The target was a DUF3067 domain-containing protein: MTGEDLRQLLLNKWGRSYDVQLRRTQGKIFLQVMWKYLEQASFPLSEAEYKAHLDSIASYLNEFGGVGQVRTYITQTRDRPRLGKAVSIPLDLGERASEWLL

The starting antibody Fv, numbered sequentially along each chain, was: VH: EVQLVESGGGLVQPGGSLRLSCAASGFTFSEFKMNWVRQAPGKGLEWVGEIKNKKLSYTTHYAESVKGRFTISRDDSKNSLYLQMNSLKTEDTAVYYCARLQASKLPWIIDDEFESPWGQGTTVTVSS VL: DIVMTQTPLSLSVTPGQPASISCKSSQSLLASLGVLFLNWVLQKPGQSPQRLIYEASYLDSGVPDRFSGSGSGTDFTLKISRVEAEDVGVYYCMQLYSLTTFGQGTKLEIK

Modelled complex:
Amino acid sequence: MTGEDLRQLLLNKWGRSYDVQLRRTQGKIFLQVMWKYLEQASFPLSEAEYKAHLDSIASYLNEFGGVGQVRTYITQTRDRPRLGKAVSIPLDLGERASEWLL
Amino acid sequence: EVQLVESGGGLVQPGGSLRLSCAASGFTFSEFKMNWVRQAPGKGLEWVGEIKNKKLSYTTHYAESVKGRFTISRDDSKNSLYLQMNSLKTEDTAVYYCARLQASKLPWIIDDEFESPWGQGTTVTVSS
Amino acid sequence: DIVMTQTPLSLSVTPGQPASISCKSSQSLLASLGVLFLNWVLQKPGQSPQRLIYEASYLDSGVPDRFSGSGSGTDFTLKISRVEAEDVGVYYCMQLYSLTTFGQGTKLEIK
Repeated sequence: MTGEDLRQLLLNKWGRSYDVQLRRTQGKIFLQVMWKYLEQASFPLSEAEYKAHLDSIASYLNEFGGVGQVRTYITQTRDRPRLGKAVSIPLDLGERASEWLL
Repeated sequence: EVQLVESGGGLVQPGGSLRLSCAASGFTFSEFKMNWVRQAPGKGLEWVGEIKNKKLSYTTHYAESVKGRFTISRDDSKNSLYLQMNSLKTEDTAVYYCARLQASKLPWIIDDEFESPWGQGTTVTVSS
Repeated sequence: DIVMTQTPLSLSVTPGQPASISCKSSQSLLASLGVLFLNWVLQKPGQSPQRLIYEASYLDSGVPDRFSGSGSGTDFTLKISRVEAEDVGVYYCMQLYSLTTFGQGTKLEIK
């Protein structure tokens, strides 16, 4: 998965290049699809910065095996990002990621 | 506030047994790998072993110096970590710490739980 | 097992002077994504250990910027640019790449 692949997944599902972040909370790792998006005039990153950011997130997902989980969750969810409420995708980390983060 | 509190230390004769406990609070204990670390009087820190979470089948690993004699367990419903010490030797005399040791934050992650807490320690003395 | 070797084992430093502690691992601690599995831990007199530096070079929260860490896959250094009285204690490097191993510790004292 590249950052462009991740962007296309968001565009195909919701029609917007949503911001994404990785978050660890309550001992678990989530990919959060945020309510801010690139096409929004107030978005703080340039398109080049947004693409670089998505490449970084995709590299993490590739390292820890989260790609399939993200594709499946986004495909199946009925939720969309809303002001103050991200779509939070739980990641089931393999043993490798557990040695790093836990 | 994130806390770890050890208990169960005491005086025991060589060949004896002792069970240490560690009470955790202020974090999601059941999701984290937990560790025991010891420090002999006037000496440095020595890792004793680890126990992983339920998702990783509570897998344990031990330092060679204690393998076969010590057993780490946990009770996630009580937020508690345990160390069963059997066939104790005088060289097992130490302060025993429970700790959450964390290797990495990763630069792309927002990490709400990046603390690395250690308890105050409990003293085990093995002497005849 | 990964062996961690610290030098020196003892330092006596005049206040305001620099200090440097070396840590060498028996194998590389460099993982993918450029992550170094090396932490520094400080145990002040009468206290439990506390993390000081993570991933070889990042200061933990509340650690003064006179502390710095650097290193490659096997060779790591902790530096204090100007030692203060509150810096006394025993400094340990620790690896988390495969299980956990501590260095022998370096006792820092004020002379």

Every binding verdict here came from a prediction, and both structures and outcomes were computed rather than measured.

## Trial 1: Across the heavy-chain loops

For the variant with heavy-chain E31H, L56E and D112W, predicted binding was far worse than for the starting design, which served as the template. Heavy-chain D112 had formed a salt bridge with target R23, which tryptophan cannot do, while heavy-chain E31 and L56 had lain against target K28 and E95, respectively. A new carboxylate beside E95 may have added repulsion, but no reliable pose emerged.

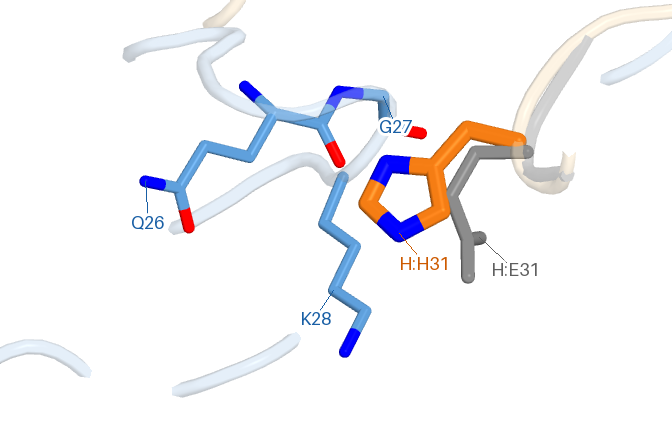
Heavy-chain E31H is overlaid on the template's pose, with the old side chain gray, the new one orange and target Q26, G27 and K28 blue. In every panel, a dashed line is a polar contact in that particular model; the text follows the consensus of the predictions, so the two can differ.

## Trial 2: Isoleucines and a histidine

Heavy-chain F32I, L106I and E113H gave a binder predicted to be looser than the template. Heavy-chain L106 had nestled among target Y60, F64, W100 and L101, heavy-chain F32 had touched target L102, and heavy-chain E113 had hydrogen-bonded to the target backbone at Q26 and G27. The variant could not be placed with confidence, leaving the cause open.

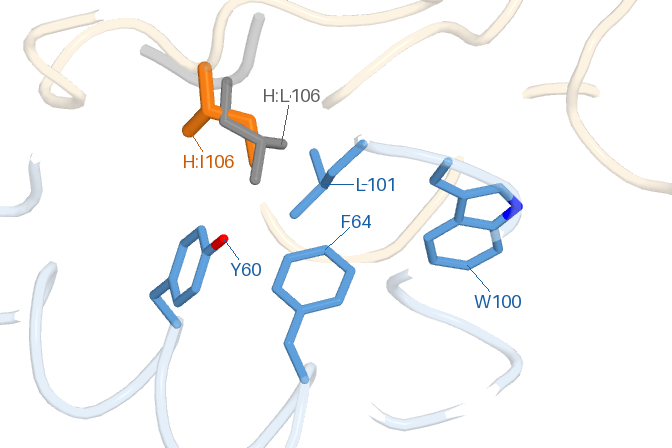
Heavy-chain L106I is shown with target Y60, F64, W100 and L101.

## Trial 3: Along CDR-H3

The variant with heavy-chain S104W, I110E and E113T was dropped, its predicted binding far worse. Heavy-chain I110 had paired backbone to backbone with target L22 and R24, as neighbouring strands do. Glutamate favors strand geometry less than isoleucine and may have weakened that pairing, though the modelled complex was too uncertain to tell.

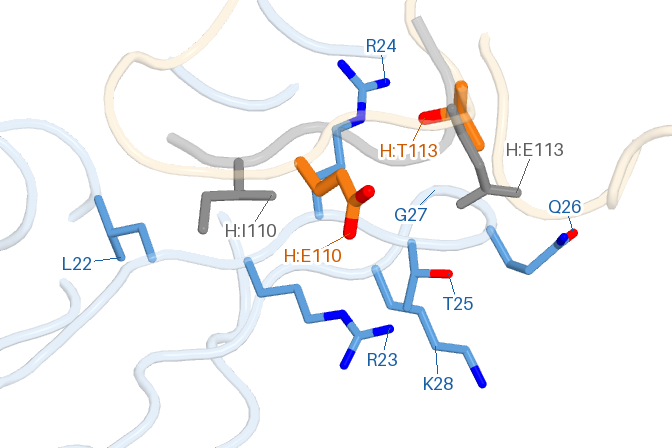
Heavy-chain E113T and I110E appear beside target L22 through K28.

## Trial 4: Rings on both chains

With heavy-chain E113H and light-chain L33Y and V35F, the prediction was for much weaker binding. Both light-chain residues had rested on target W100, where larger rings might have caused crowding. No dependable pose was available to separate this from the loss of the heavy-chain glutamate.

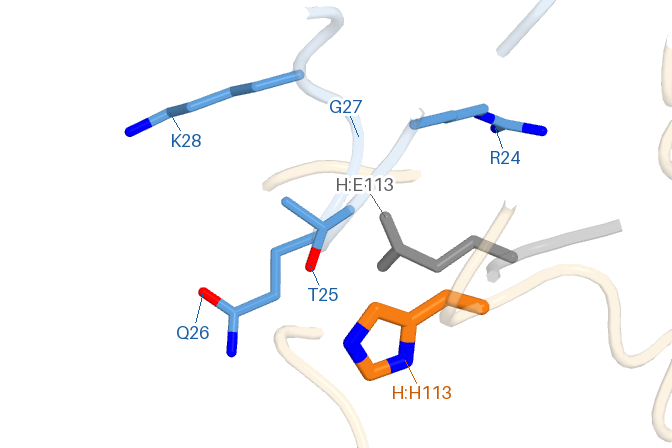
Heavy-chain E113H is shown with target R24 through K28.

## Trial 5: Smaller residues and a charge reversal

The form carrying heavy-chain T28S, L56G and D112K was predicted to grip less tightly. The first two changes trimmed side chains that had touched target Q26 and E95, and the third gave the partner of target R23 a positive charge. Repulsion was plausible, but the binding geometry remained unresolved.

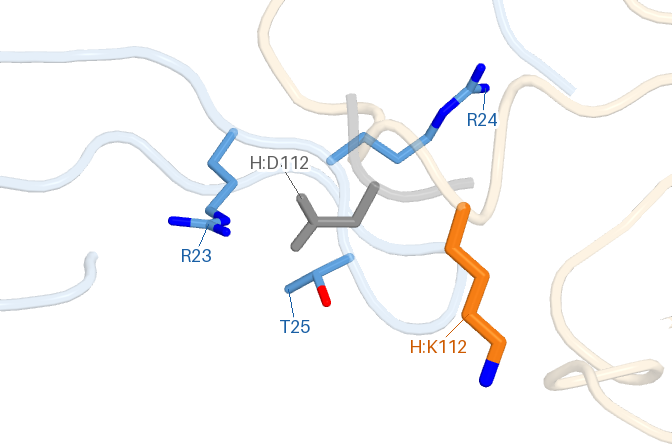
Heavy-chain D112K is overlaid on the template's pose near target R23, R24 and T25.

## Trial 6: The isoleucine pair

For heavy-chain I109F and I110D with light-chain S32G, the interface was predicted to be weaker. The pose shifted: heavy-chain F109 met target R24, L101 and L102 instead of L22, R23 and I29, and heavy-chain D110 lost the strand pairing. Light-chain G32 also lacked the hydroxyl that had bonded to target E63.

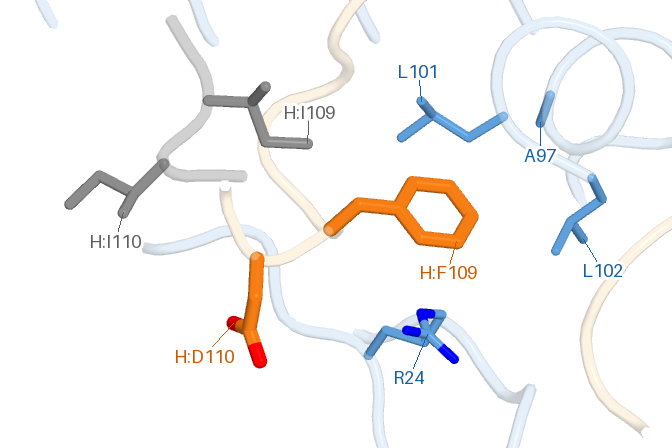
Heavy-chain I109F and I110D appear with target R24, A97, L101 and L102, the old binder overlaid on the new pose.

## Trial 7: Side-chain reach

The variant with heavy-chain E31D, L56M and A103F was set aside for weaker predicted binding. The methionine reached target S98 and E99, and the phenylalanine settled against target W100. However, the shorter aspartate lost target K28, and heavy-chain T28 lost target Q26. The added packing apparently did not compensate.

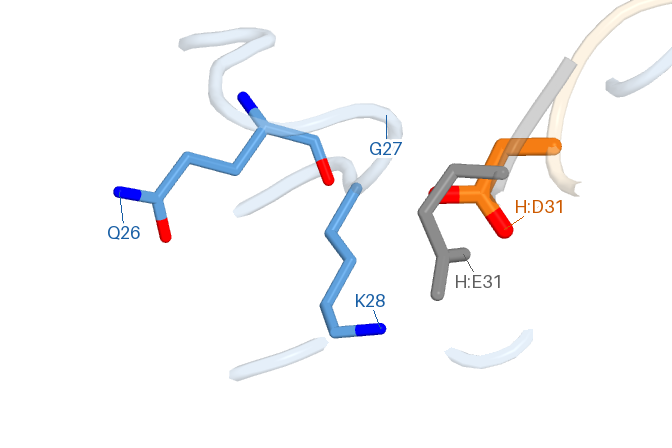
Heavy-chain E31D is shown with target Q26, G27 and K28.

## Trial 8: Charges in CDR-H3

Heavy-chain Q102R, I110D and E113D together lowered predicted affinity. Both aspartates preserved their predecessors' hydrogen bonds to the target backbone. The new arginine, however, lay close to target R24, which lost its salt bridge to heavy-chain D111, suggesting that positive charge was unwelcome there.

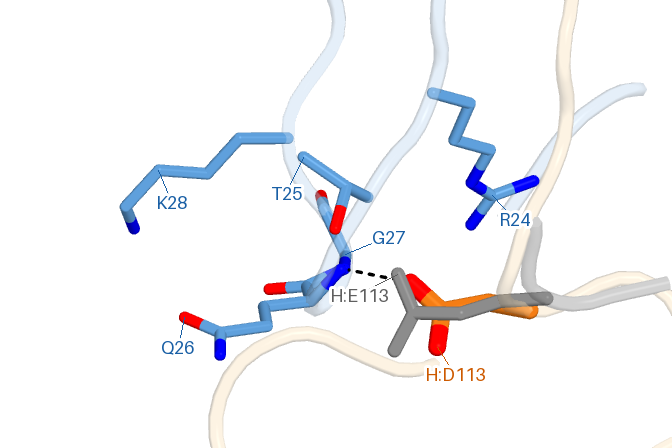
Heavy-chain E113D appears beside target R24 through K28.

## Trial 9: Relocating an acid

The form with heavy-chain E31L and Q102E and light-chain S32Y had a looser predicted grip. The new glutamate paired with target R24, and the tyrosine spread over target E63, F64, R96 and W100, hydrogen-bonding to R96 instead of E63. Meanwhile, heavy-chain L31, L106 and I109 lost contact with target K28, F64 and R23, respectively, which may have outweighed the gains.

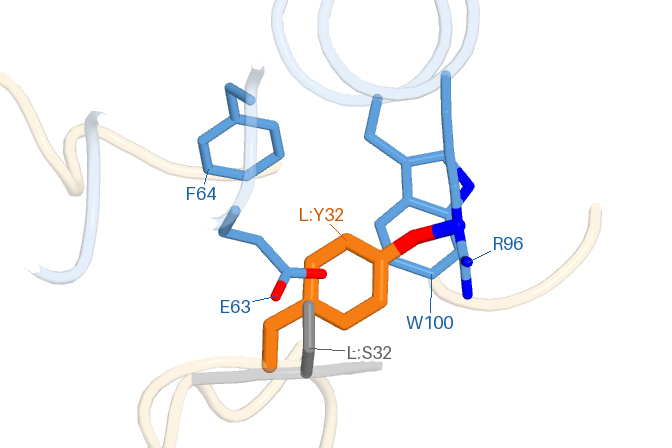
Light-chain S32Y is shown with target E63, F64, R96 and W100.

## Trial 10: The flanks of CDR-H3

For the variant with heavy-chain L101F, D112S and F114Y, computed binding was worse. Neither new ring engaged the target appreciably. Serine kept hydrogen bonds to target R24 and T25 but gave up the salt bridge to R23, a likely cost, and heavy-chain L106 slipped off target F64.

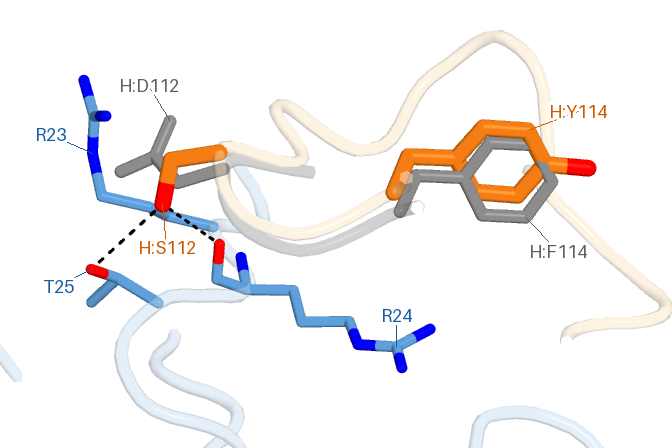
Heavy-chain D112S and F114Y appear with target R23, R24 and T25.

## Trial 11: Replacing a proline

Heavy-chain S104A and P107K with light-chain Y97F gave a binder predicted to be far tighter than the template. The alanine retained a backbone hydrogen bond to target W100, and the light-chain position made no lasting contact before or after. The backbones of heavy-chain K107 and W108 now hydrogen-bonded to target Y60, while heavy-chain I109 gained packing against target Y60 and L101.

Proline restricts the backbone and lacks an amide hydrogen, so its removal may have let the loop settle around Y60, although no change was tested alone. All three were carried into the new template.

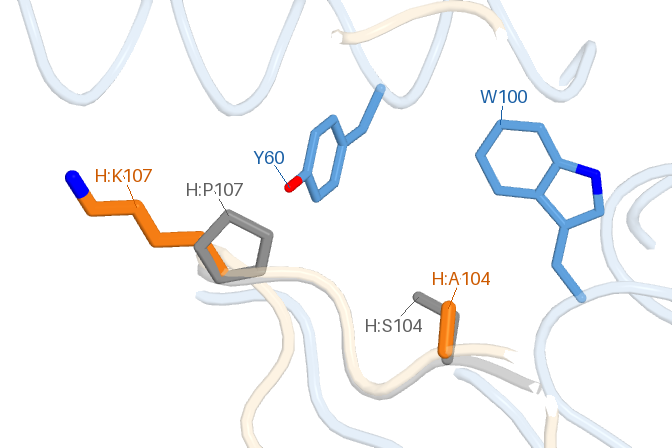
Heavy-chain S104A and P107K are shown with target Y60 and W100.

## Trial 12: Around target R24

The variant with heavy-chain Q102R, D111P and E113D was discarded, with far poorer predicted binding than the new template. All three original residues had engaged target R24, the aspartate through a salt bridge. Removing that acid while adding an arginine probably disfavored the site, but no trustworthy pose was obtained.

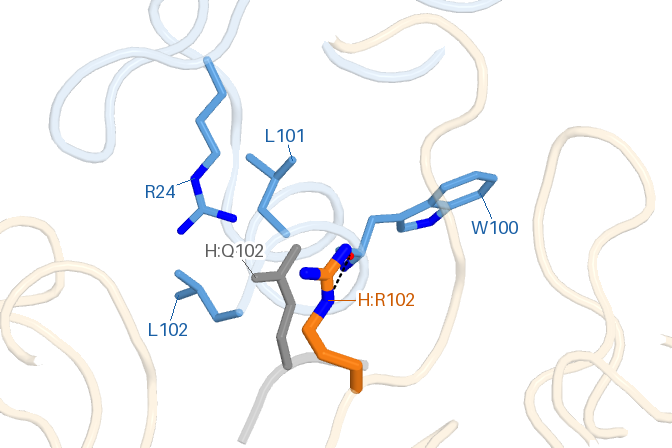
Heavy-chain Q102R appears with target R24, W100, L101 and L102.

## Trial 13: The middle of CDR-H3

With heavy-chain W108F, I110D and D111P, expected affinity fell sharply. The tryptophan had lain against target H53, S56 and Y60, while the other two residues had held the target strand around R24. A smaller ring and a proline beside the paired backbone could have disturbed both surfaces, though the variant's placement was uncertain.

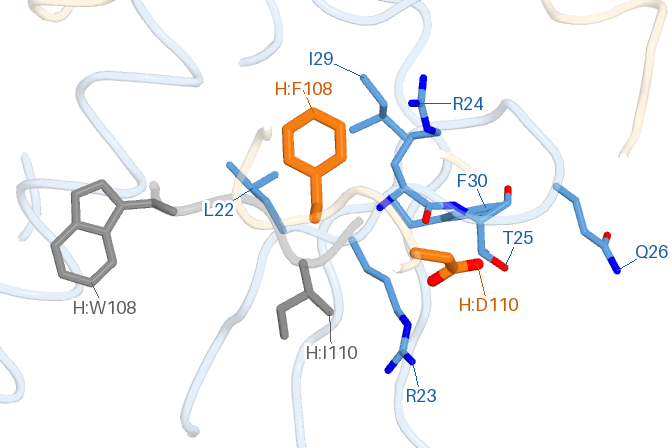
Heavy-chain W108F and I110D are overlaid on the template's pose near target L22 through Q26, I29 and F30.

## Trial 14: An amide for an acid

The form bearing heavy-chain L56M and D112N and light-chain F37V was predicted to grip far less tightly. Asparagine kept only the backbone pairing with target R24, losing R23 and T25. Valine still touched target W100, but heavy-chain L106 and light-chain V35 no longer did. New salt bridges to target E95 and E99 apparently could not offset these losses.

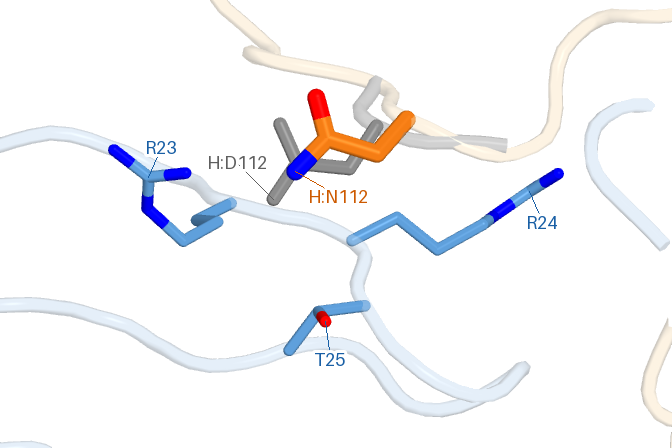
Heavy-chain D112N is shown with target R23, R24 and T25.

## Trial 15: A charge and a hydroxyl

For heavy-chain L56I and K107E with light-chain S32A, the modelled interface was much weaker. Isoleucine kept contact with target E95, but heavy-chain E107 lost the backbone bond to target Y60, and light-chain A32 lost the hydrogen bonds to target E63 and R96. Either loss could have contributed.

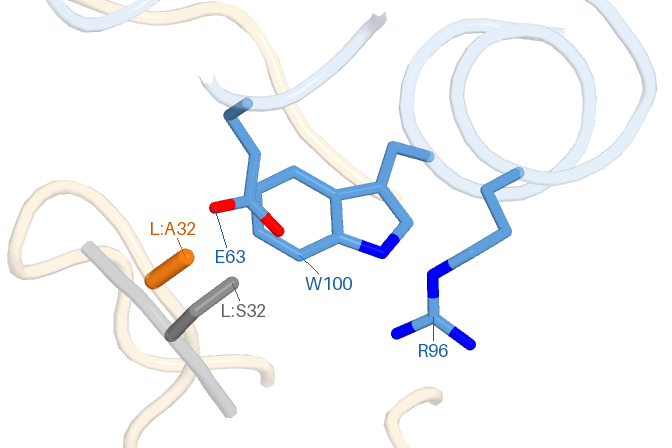
Light-chain S32A appears with target E63, R96 and W100.

## Trial 16: The base of CDR-H3

Heavy-chain Q102V, F114K and S116D gave a binder predicted to be tighter than the template, and all three were kept. Valine stayed against target L101 but gave up glutamine's hydrogen bonds, while the other two positions had no persistent target contact. Heavy-chain T28 gained a hydrogen bond to the backbone of target Q26, and other packing contacts came and went. The contacts did not clearly explain the improvement.

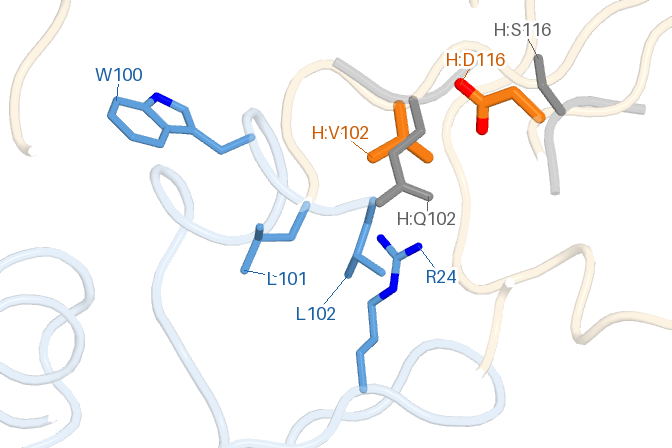
Heavy-chain Q102V and S116D are shown with target R24, W100, L101 and L102.

## What the predictions favored

The best design came from trial 16 and was predicted to bind far better than the start. It carried heavy-chain Q102V, S104A, P107K, F114K and S116D with light-chain Y97F: VH: EVQLVESGGGLVQPGGSLRLSCAASGFTFSEFKMNWVRQAPGKGLEWVGEIKNKKLSYTTHYAESVKGRFTISRDDSKNSLYLQMNSLKTEDTAVYYCARLVAAKLKWIIDDEKEDPWGQGTTVTVSS VL: DIVMTQTPLSLSVTPGQPASISCKSSQSLLASLGVLFLNWVLQKPGQSPQRLIYEASYLDSGVPDRFSGSGSGTDFTLKISRVEAEDVGVYYCMQLFSLTTFGQGTKLEIK

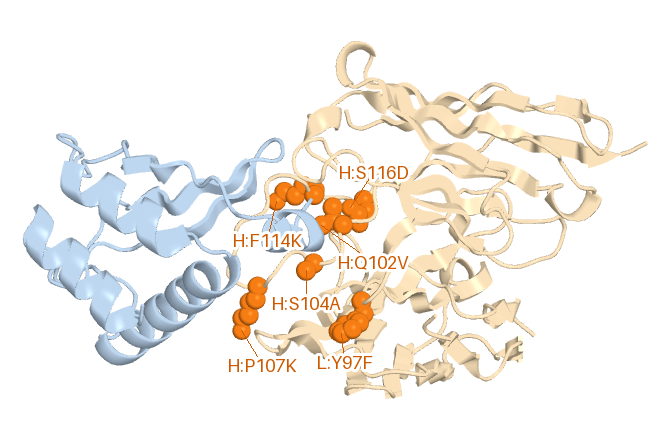
The whole final complex shows the target in pale blue, the binder in pale orange and the changed side chains as orange spheres.

The predictions favored a CDR-H3 paired with the target strand through heavy-chain I110 and D112, with acids at heavy-chain 111, 112 and 31 meeting target R24, R23 and K28. They also favored hydrophobic heavy-chain L106, W108 and I109 around target Y60, with a backbone at heavy-chain 107 able to hydrogen-bond to it. Light-chain V35 and F37 covered target W100, the small hydroxyl of light-chain S32 served target E63 and R96, and heavy-chain K52 and K55 answered target E99 and D92.

Designs fared worse when they removed the acid at heavy-chain 111 or 112, put an acid at heavy-chain 110, placed arginine at heavy-chain 102 or replaced light-chain S32. Because changes always came in groups, each of these preferences remained an inference.